# Mutating a minibinder against Bacteroidota Dps

The target is the non-specific DNA-binding protein Dps from Bacteroidota.

Target sequence: MSAKSEKRVFKKLGYNKDESEKIVASLNQLLANYHVHYQKLRNFHWNVTGGDFFDLHEKFEELYTESFANIDLIAERIRVFGMTPYSLMKDYLEKADIKEVGTDLSSREMVEEVLRDFQSLVDSMDVCAVKVADLGDKATEDMLVAFIKSLELHHWMLSSFLKE

Starting binder sequence: MTLAELEAQIRRKFARRARRGRAAMPDMLRERVARIERVYGDPNSPRARRYVREVRAQAREMRRRFGPFFRRMERRRLRRARRQYRRRARR

Folding the sequences together gives this model.
Amino acid sequence: MSAKSEKRVFKKLGYNKDESEKIVASLNQLLANYHVHYQKLRNFHWNVTGGDFFDLHEKFEELYTESFANIDLIAERIRVFGMTPYSLMKDYLEKADIKEVGTDLSSREMVEEVLRDFQSLVDSMDVCAVKVADLGDKATEDMLVAFIKSLELHHWMLSSFLKE
Amino acid sequence: MTLAELEAQIRRKFARRARRGRAAMPDMLRERVARIERVYGDPNSPRARRYVREVRAQAREMRRRFGPFFRRMERRRLRRARRQYRRRARR
């Protein structure tokens, strides 16, 4: 899509260039965090071993499947503004606040890491939701609230797993 | 350890987790509400009040879903344990 087409898209939504850039910057930061989180969940899905606890292998798969869907929704929302989402692995690693971890974590350490990621994502989405709501972007706000609700449920279920 | 003893151990573990998870919900809800009120600047604004109502509604929904979800996870864990026990017994 050309630069002319991008300009027309965000004007149709009623946002000026500065407003669109602010929304997109926040969504790109979130997109980077979600990508690092997504790969971390796959690492855990592949590498979790042992125990007579809650089936974390299947749980990590459920979580990365949801993260995969949310990534697409964030990227598509950026495209609605006629702008290009971060698309390179190096951009995700450079921009994300969420950090990669190794492959030698215990199952408990994996869950603790996922719970930290959930809190980081919810905190980021709360701030982003305020910003987009102030700009009148109801569609982005509603998307973020839905993601938050799902992560809150997952957080409670996983944290209960640690309560032995 | 017998299969029955293993199953009892699993059931006790899930019962403890379920009890403690339910007990944690009030504090988690309070923390979430407090964060909404801090982040949105004016806790009395229609938007902040809407978010608090949504968080409380979500907490009610989560409480309703907790038991069935936890029972399902327990059943899956028991099935897995039975399969693993039978494999070891065949060795």

Every structure and every effect on binding described here is a computed prediction, not a measurement.

## 1. R22Y/R77E

In our computational screen, R22Y/R77E is predicted to weaken binding, so the starting sequence remains the working design. Binder position 22, in the first helix, only grazes the target's Trp156 as either arginine or tyrosine. Arg77, in the second helix, rests against the target's Asp52 and hydrogen bonds to its backbone. Glutamate gives that up and puts a negative charge near the target's Asp55. Repulsion is a plausible cause, though neither mutation is tested alone.

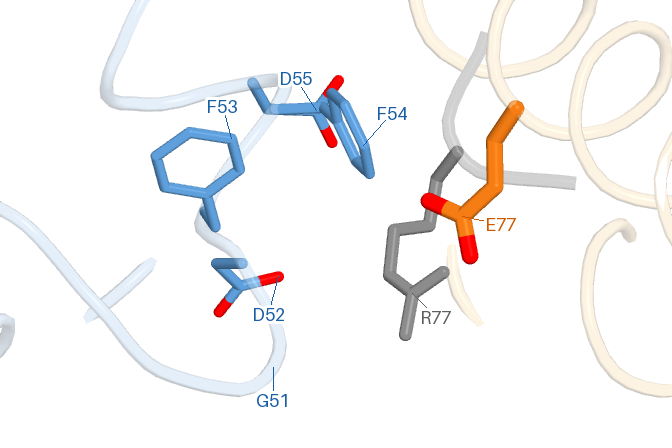
R77E near the target's Asp52 and Asp55, with the old side chain in gray, the new one in orange and target residues in blue. The close-ups each come from a single predicted structure, whose polar contacts are dashed; some don't hold up in repeat predictions, and the text doesn't count them.

## 2. G21A/F66A

Carrying G21A/F66A, the modelled complex appears less stable than the working design, and the pair is dropped. In the binder's first helix, Ala21 keeps glycine's backbone hydrogen bond to the target's Trp156 and adds packing against it. In the second, Phe66 covers the target's Trp156, Met157 and Ser160, while alanine reaches only Trp156. Shrinking a large hydrophobic side chain to a methyl group may leave this patch underfilled.

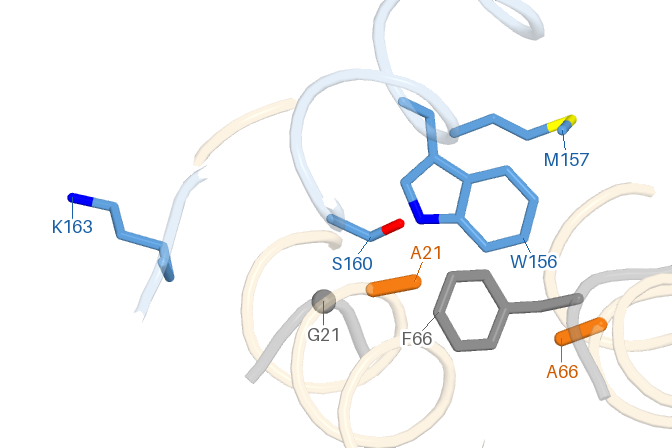
F66A and G21A beside the target's Trp156, Met157 and Ser160.

## 3. Q58H/F69I

Variant Q58H/F69I shows a predicted gain in affinity and becomes the working design. Both positions lie in the binder's second helix. His58 preserves glutamine's packing and backbone hydrogen bond with the target's Lys149, and its flat ring also lies against Glu152. Ile69 meets the target's Met157 as phenylalanine did. The binder's Arg17 also trades a salt bridge with the target's Glu164 for bridges to Asp52 and Asp55. The broader histidine contact may help, but the two mutations share the credit.

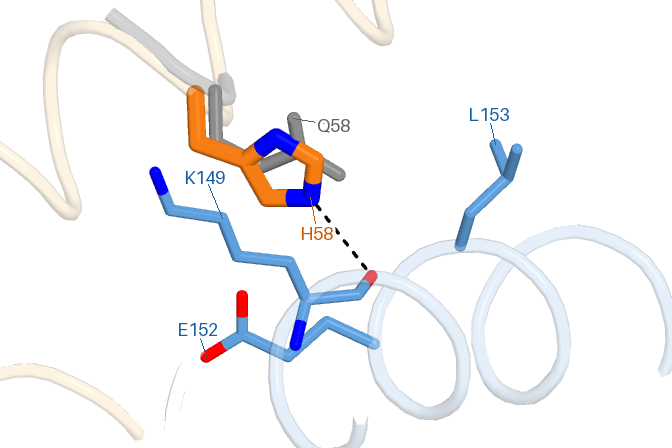
Q58H with the target's Lys149, Glu152 and Leu153.

## 4. R47K

With R47K applied, predicted binding is essentially maintained, and the working design keeps arginine. At this second-helix position, lysine retains the salt bridge to the target's Asp134 but no longer leans on Ala133. That bit of packing seems to matter little.

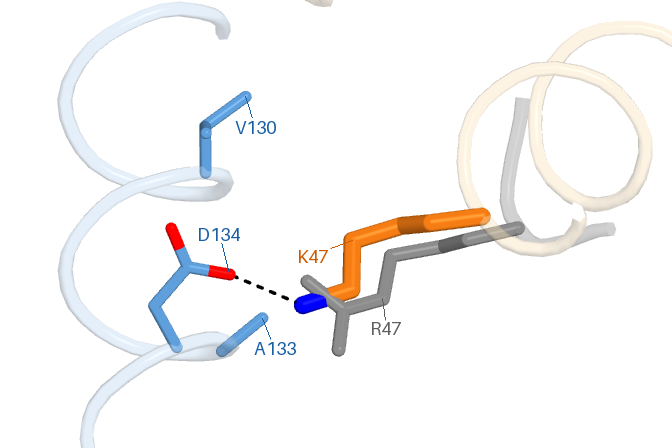
R47K beside the target's Ala133 and Asp134.

## 5. G21A

On its own, G21A is predicted to strengthen binding, and it joins the working design. The backbone hydrogen bond to the target's Trp156 persists, and the new methyl group nestles against that residue, with no other contacts changing. Alanine also favors a helix more than glycine does, which may contribute. This points to F66A as the liability in variant 2, although the background sequence has since changed.

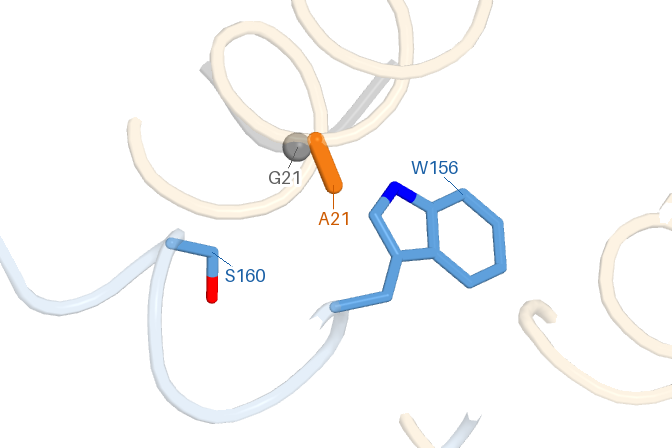
G21A next to the target's Trp156 and Ser160.

## 6. R32Q/R63K

Carrying R32Q/R63K, the modelled complex appears far less stable than the working design, so neither mutation is kept. Arg32, in the binder's first helix, forms salt bridges to the target's Asp126 and Glu152. Neutral glutamine still touches and hydrogen bonds to Glu152, but cannot balance either charge. In the second helix, Lys63 loses only arginine's fleeting contact with the target's Trp156. Salt bridges from the binder's Arg35 to Asp123 and Arg47 to Asp134 also disappear, suggesting a wider disturbance.

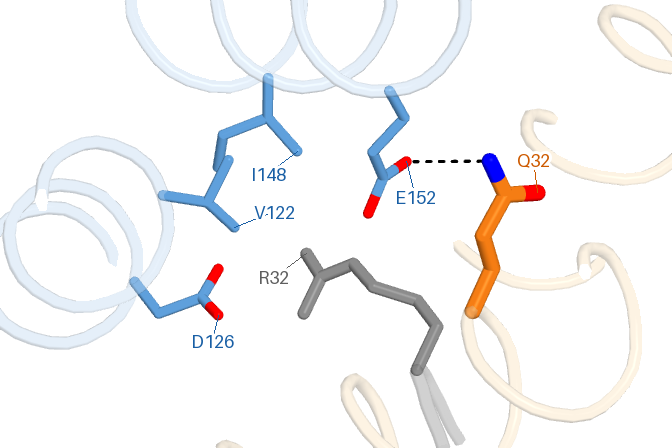
R32Q with the target's Asp126 and Glu152.

## 7. R32Q/R76Q

Variant R32Q/R76Q shows a large predicted loss in affinity and is discarded. The binder's Gln32 again lacks arginine's salt bridges and this time merely rests against the target's Glu152. Gln76, in the second helix, gives up a salt bridge to the target's Glu58. R32Q is never isolated, but two steep drops with different partners suggest that the charge at position 32 is important.

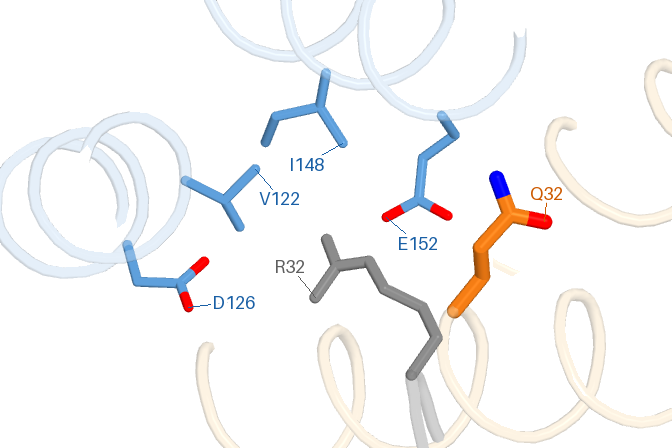
R32Q among the target's Val122, Asp126, Ile148 and Glu152.

## 8. A24L/Y51R

With A24L/Y51R applied, binding is predicted to be enhanced, and both mutations enter the working design. Ala24, in the binder's first helix, makes no lasting contact, whereas the longer leucine reaches the target's Ser159. Nearby, the binder's Arg20 shifts a backbone hydrogen bond from the target's Ser160 to Ser159. In the second helix, Arg51 exchanges tyrosine's hydrogen bond to the target's Glu141 for packing against Val145, something arginine's long aliphatic stem allows. Either new contact could account for the gain.

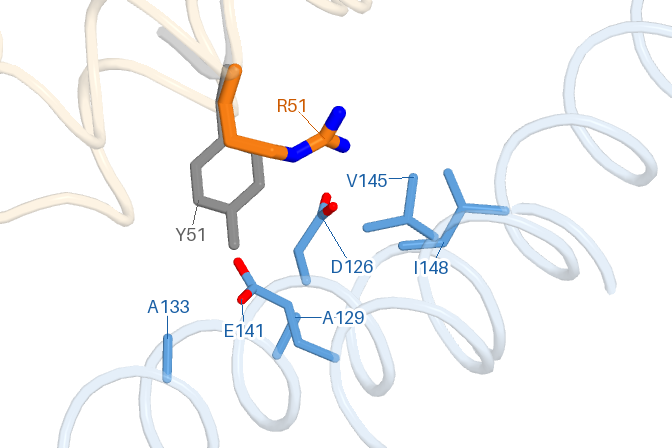
Y51R near the target's Glu141 and Val145.

## 9. A21I/R35K

The first-helix pair A21I/R35K is predicted to weaken binding and is not carried forward. Ile21 keeps alanine's contacts with the target's Trp156 and extends to Ser160. Lys35 loses arginine's packing and backbone hydrogen bond with the target's Asp123, but forms salt bridges to Asp123 and Asp126. Elsewhere, the binder's Phe14 and Arg17 let go of the target's Asp55. The local contacts offer no clear explanation, though a bulky, branched isoleucine might nudge the helix out of place.

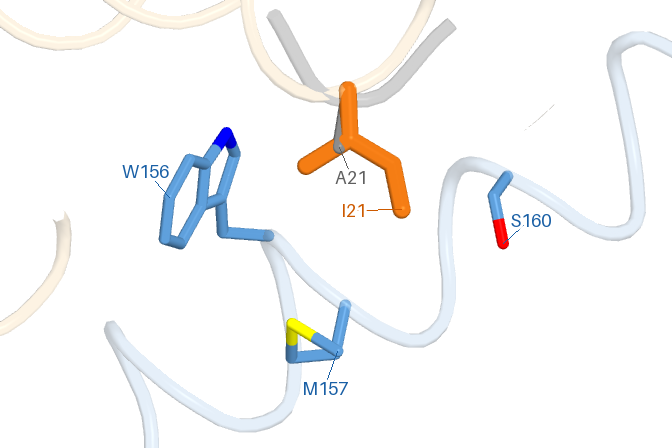
A21I beside the target's Trp156, Met157 and Ser160.

## 10. M25L/V55M

Carrying M25L/V55M, the modelled complex appears about as stable as the working design, which stays unchanged. Leu25, in the binder's first helix, sits against the target's Trp156 as methionine does, so either hydrophobic residue seems to serve. In the second helix, Met55 settles against the target's Glu152, which valine only brushes, without a net benefit.

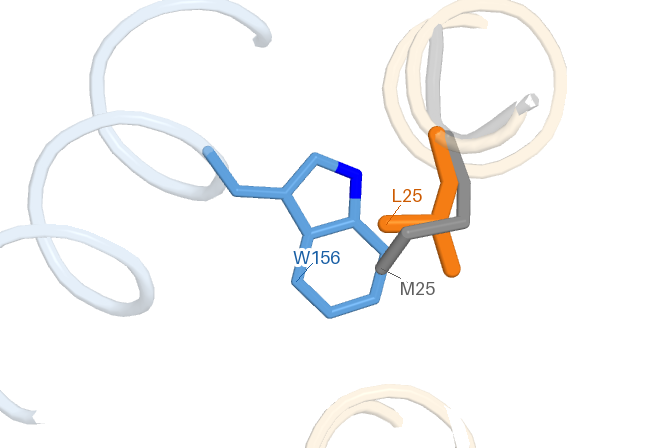
M25L against the target's Trp156.

## 11. R47N/R49K

Variant R47N/R49K shows no real change in predicted affinity and is set aside. The short, neutral Asn47 loses the salt bridge to the target's Asp134, while binder position 49, also in the second helix, has no persistent contact before or after. Variant 4 left open whether position 47 needs a positive charge, and this result suggests it does not.

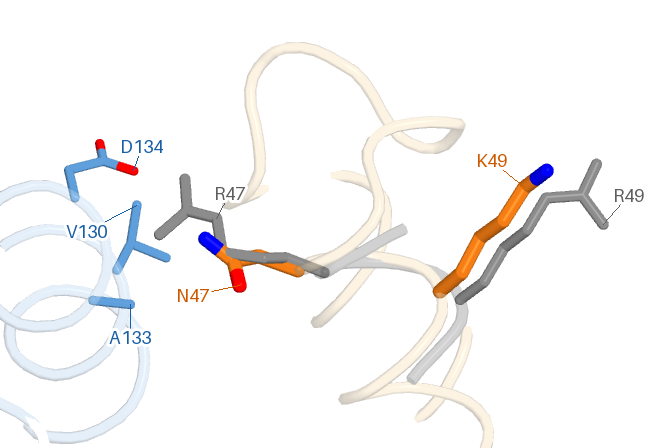
R47N and R49K, with the target's Val130, Ala133 and Asp134.

## 12. R35Q/R76K

With R35Q/R76K applied, binding is presumably maintained in the model, and the working design keeps both arginines. The binder's Gln35 loses the salt bridge, hydrogen bond and packing with the target's Asp123, while Lys76 preserves the bridge to the target's Glu58 and adds packing there. Position 35 looks tolerant, which makes Ile21 the likelier problem in variant 9.

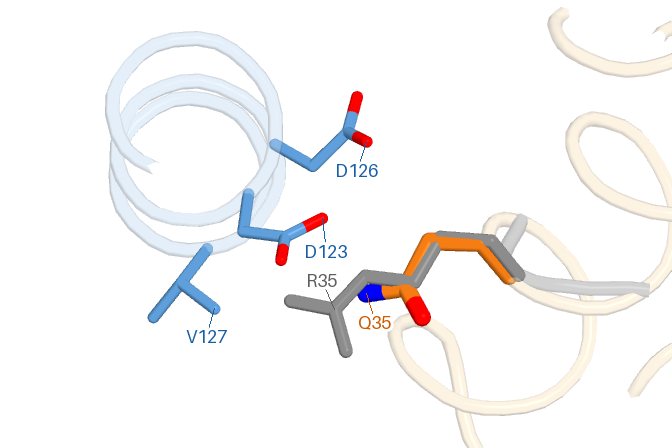
R35Q near the target's Asp123 and Asp126.

## 13. F66L

F66L is predicted to leave binding about the same, and phenylalanine stays. The binder's Leu66 holds on to the target's Trp156 but not Met157. Alanine loses Met157 too, so that contact alone hardly explains variant 2. More likely, the position needs hydrophobic bulk, and leucine supplies enough without an aromatic ring.

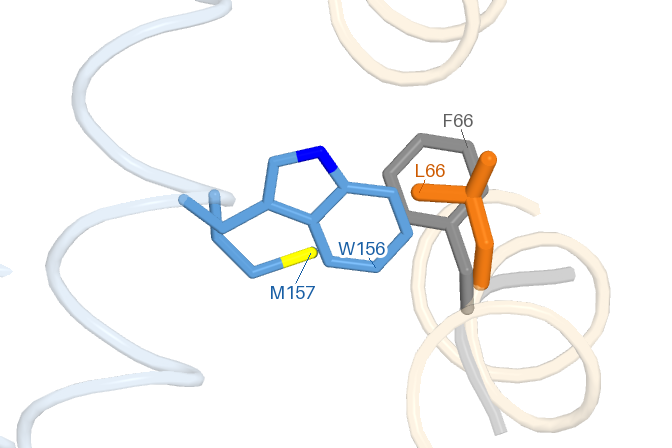
F66L with the target's Trp156 and Met157.

## 14. D27G/V55M

Carrying D27G/V55M, the modelled complex appears about as stable as the working design, and the pair is not adopted. Binder position 27, in the first helix, stays clear of the target as aspartate or glycine. Met55 again meets the target's Glu152 with no evident gain, perhaps because a nonpolar side chain offers little to an acidic residue.

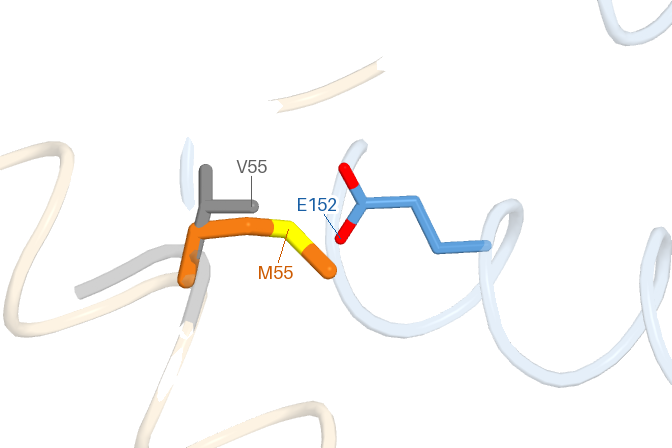
V55M beside the target's Glu152.

## 15. F70L/R76Y

Variant F70L/R76Y shows essentially no change in predicted affinity, leaving the working design as it is. The binder's Leu70 loses phenylalanine's contact with the target's Met157, which Phe66 and Ile69 still cover. Tyr76 replaces the salt bridge to the target's Glu58 with packing. That bridge looks dispensable, further implicating R32Q in variant 7.

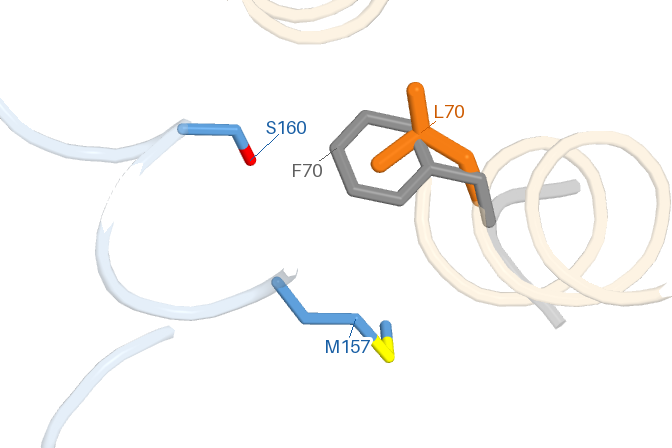
F70L near the target's Met157 and Ser160.

## What this target wants from a binder

The best design carries G21A/A24L/Y51R/Q58H/F69I. It is predicted to bind far better than the starting sequence, with a confidently modelled interface.

Final binder sequence: MTLAELEAQIRRKFARRARRARALMPDMLRERVARIERVYGDPNSPRARRRVREVRAHAREMRRRFGPIFRRMERRRLRRARRQYRRRARR

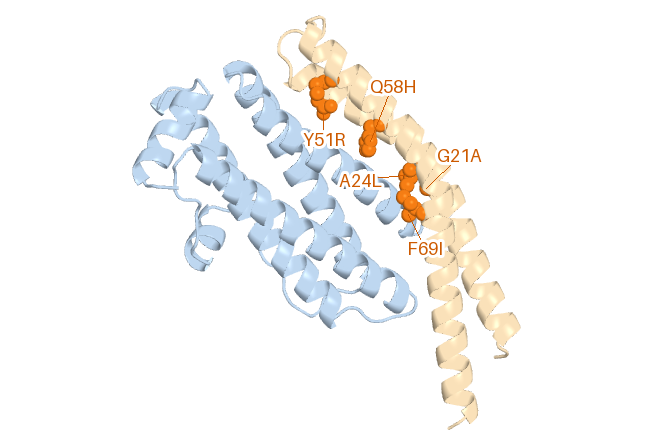
The final complex, with the target in pale blue, the binder in pale orange and side chains that differ from the start as orange spheres.

The predictions favor close hydrophobic packing around the target's Trp156 and Met157, supplied by binder positions 21, 25, 28, 62, 66, 69 and 70. Size appears to matter. Position 21 does best with alanine, the only gain traced to a single mutation, while 66 accepts phenylalanine or leucine and 25 accepts methionine or leucine. Leu24, Arg51 and His58 extend the packing to the target's Ser159, Val145 and Glu152, respectively, though each arrives as part of a pair, as does Ile69.

The predictions also favor positive charge facing the target's acidic residues, above all the binder's Arg32 between Asp126 and Glu152. The binder's Lys13 and Arg17 pair with the target's Asp52, and Arg17 with Asp55 too, but neither is varied here. Salt bridges from binder positions 35, 47 and 76 seem individually expendable.

The changes to avoid, as inferred from paired mutations, are neutralizing binder position 32, shrinking 66 to alanine, enlarging 21 to isoleucine and placing an acidic side chain at 77.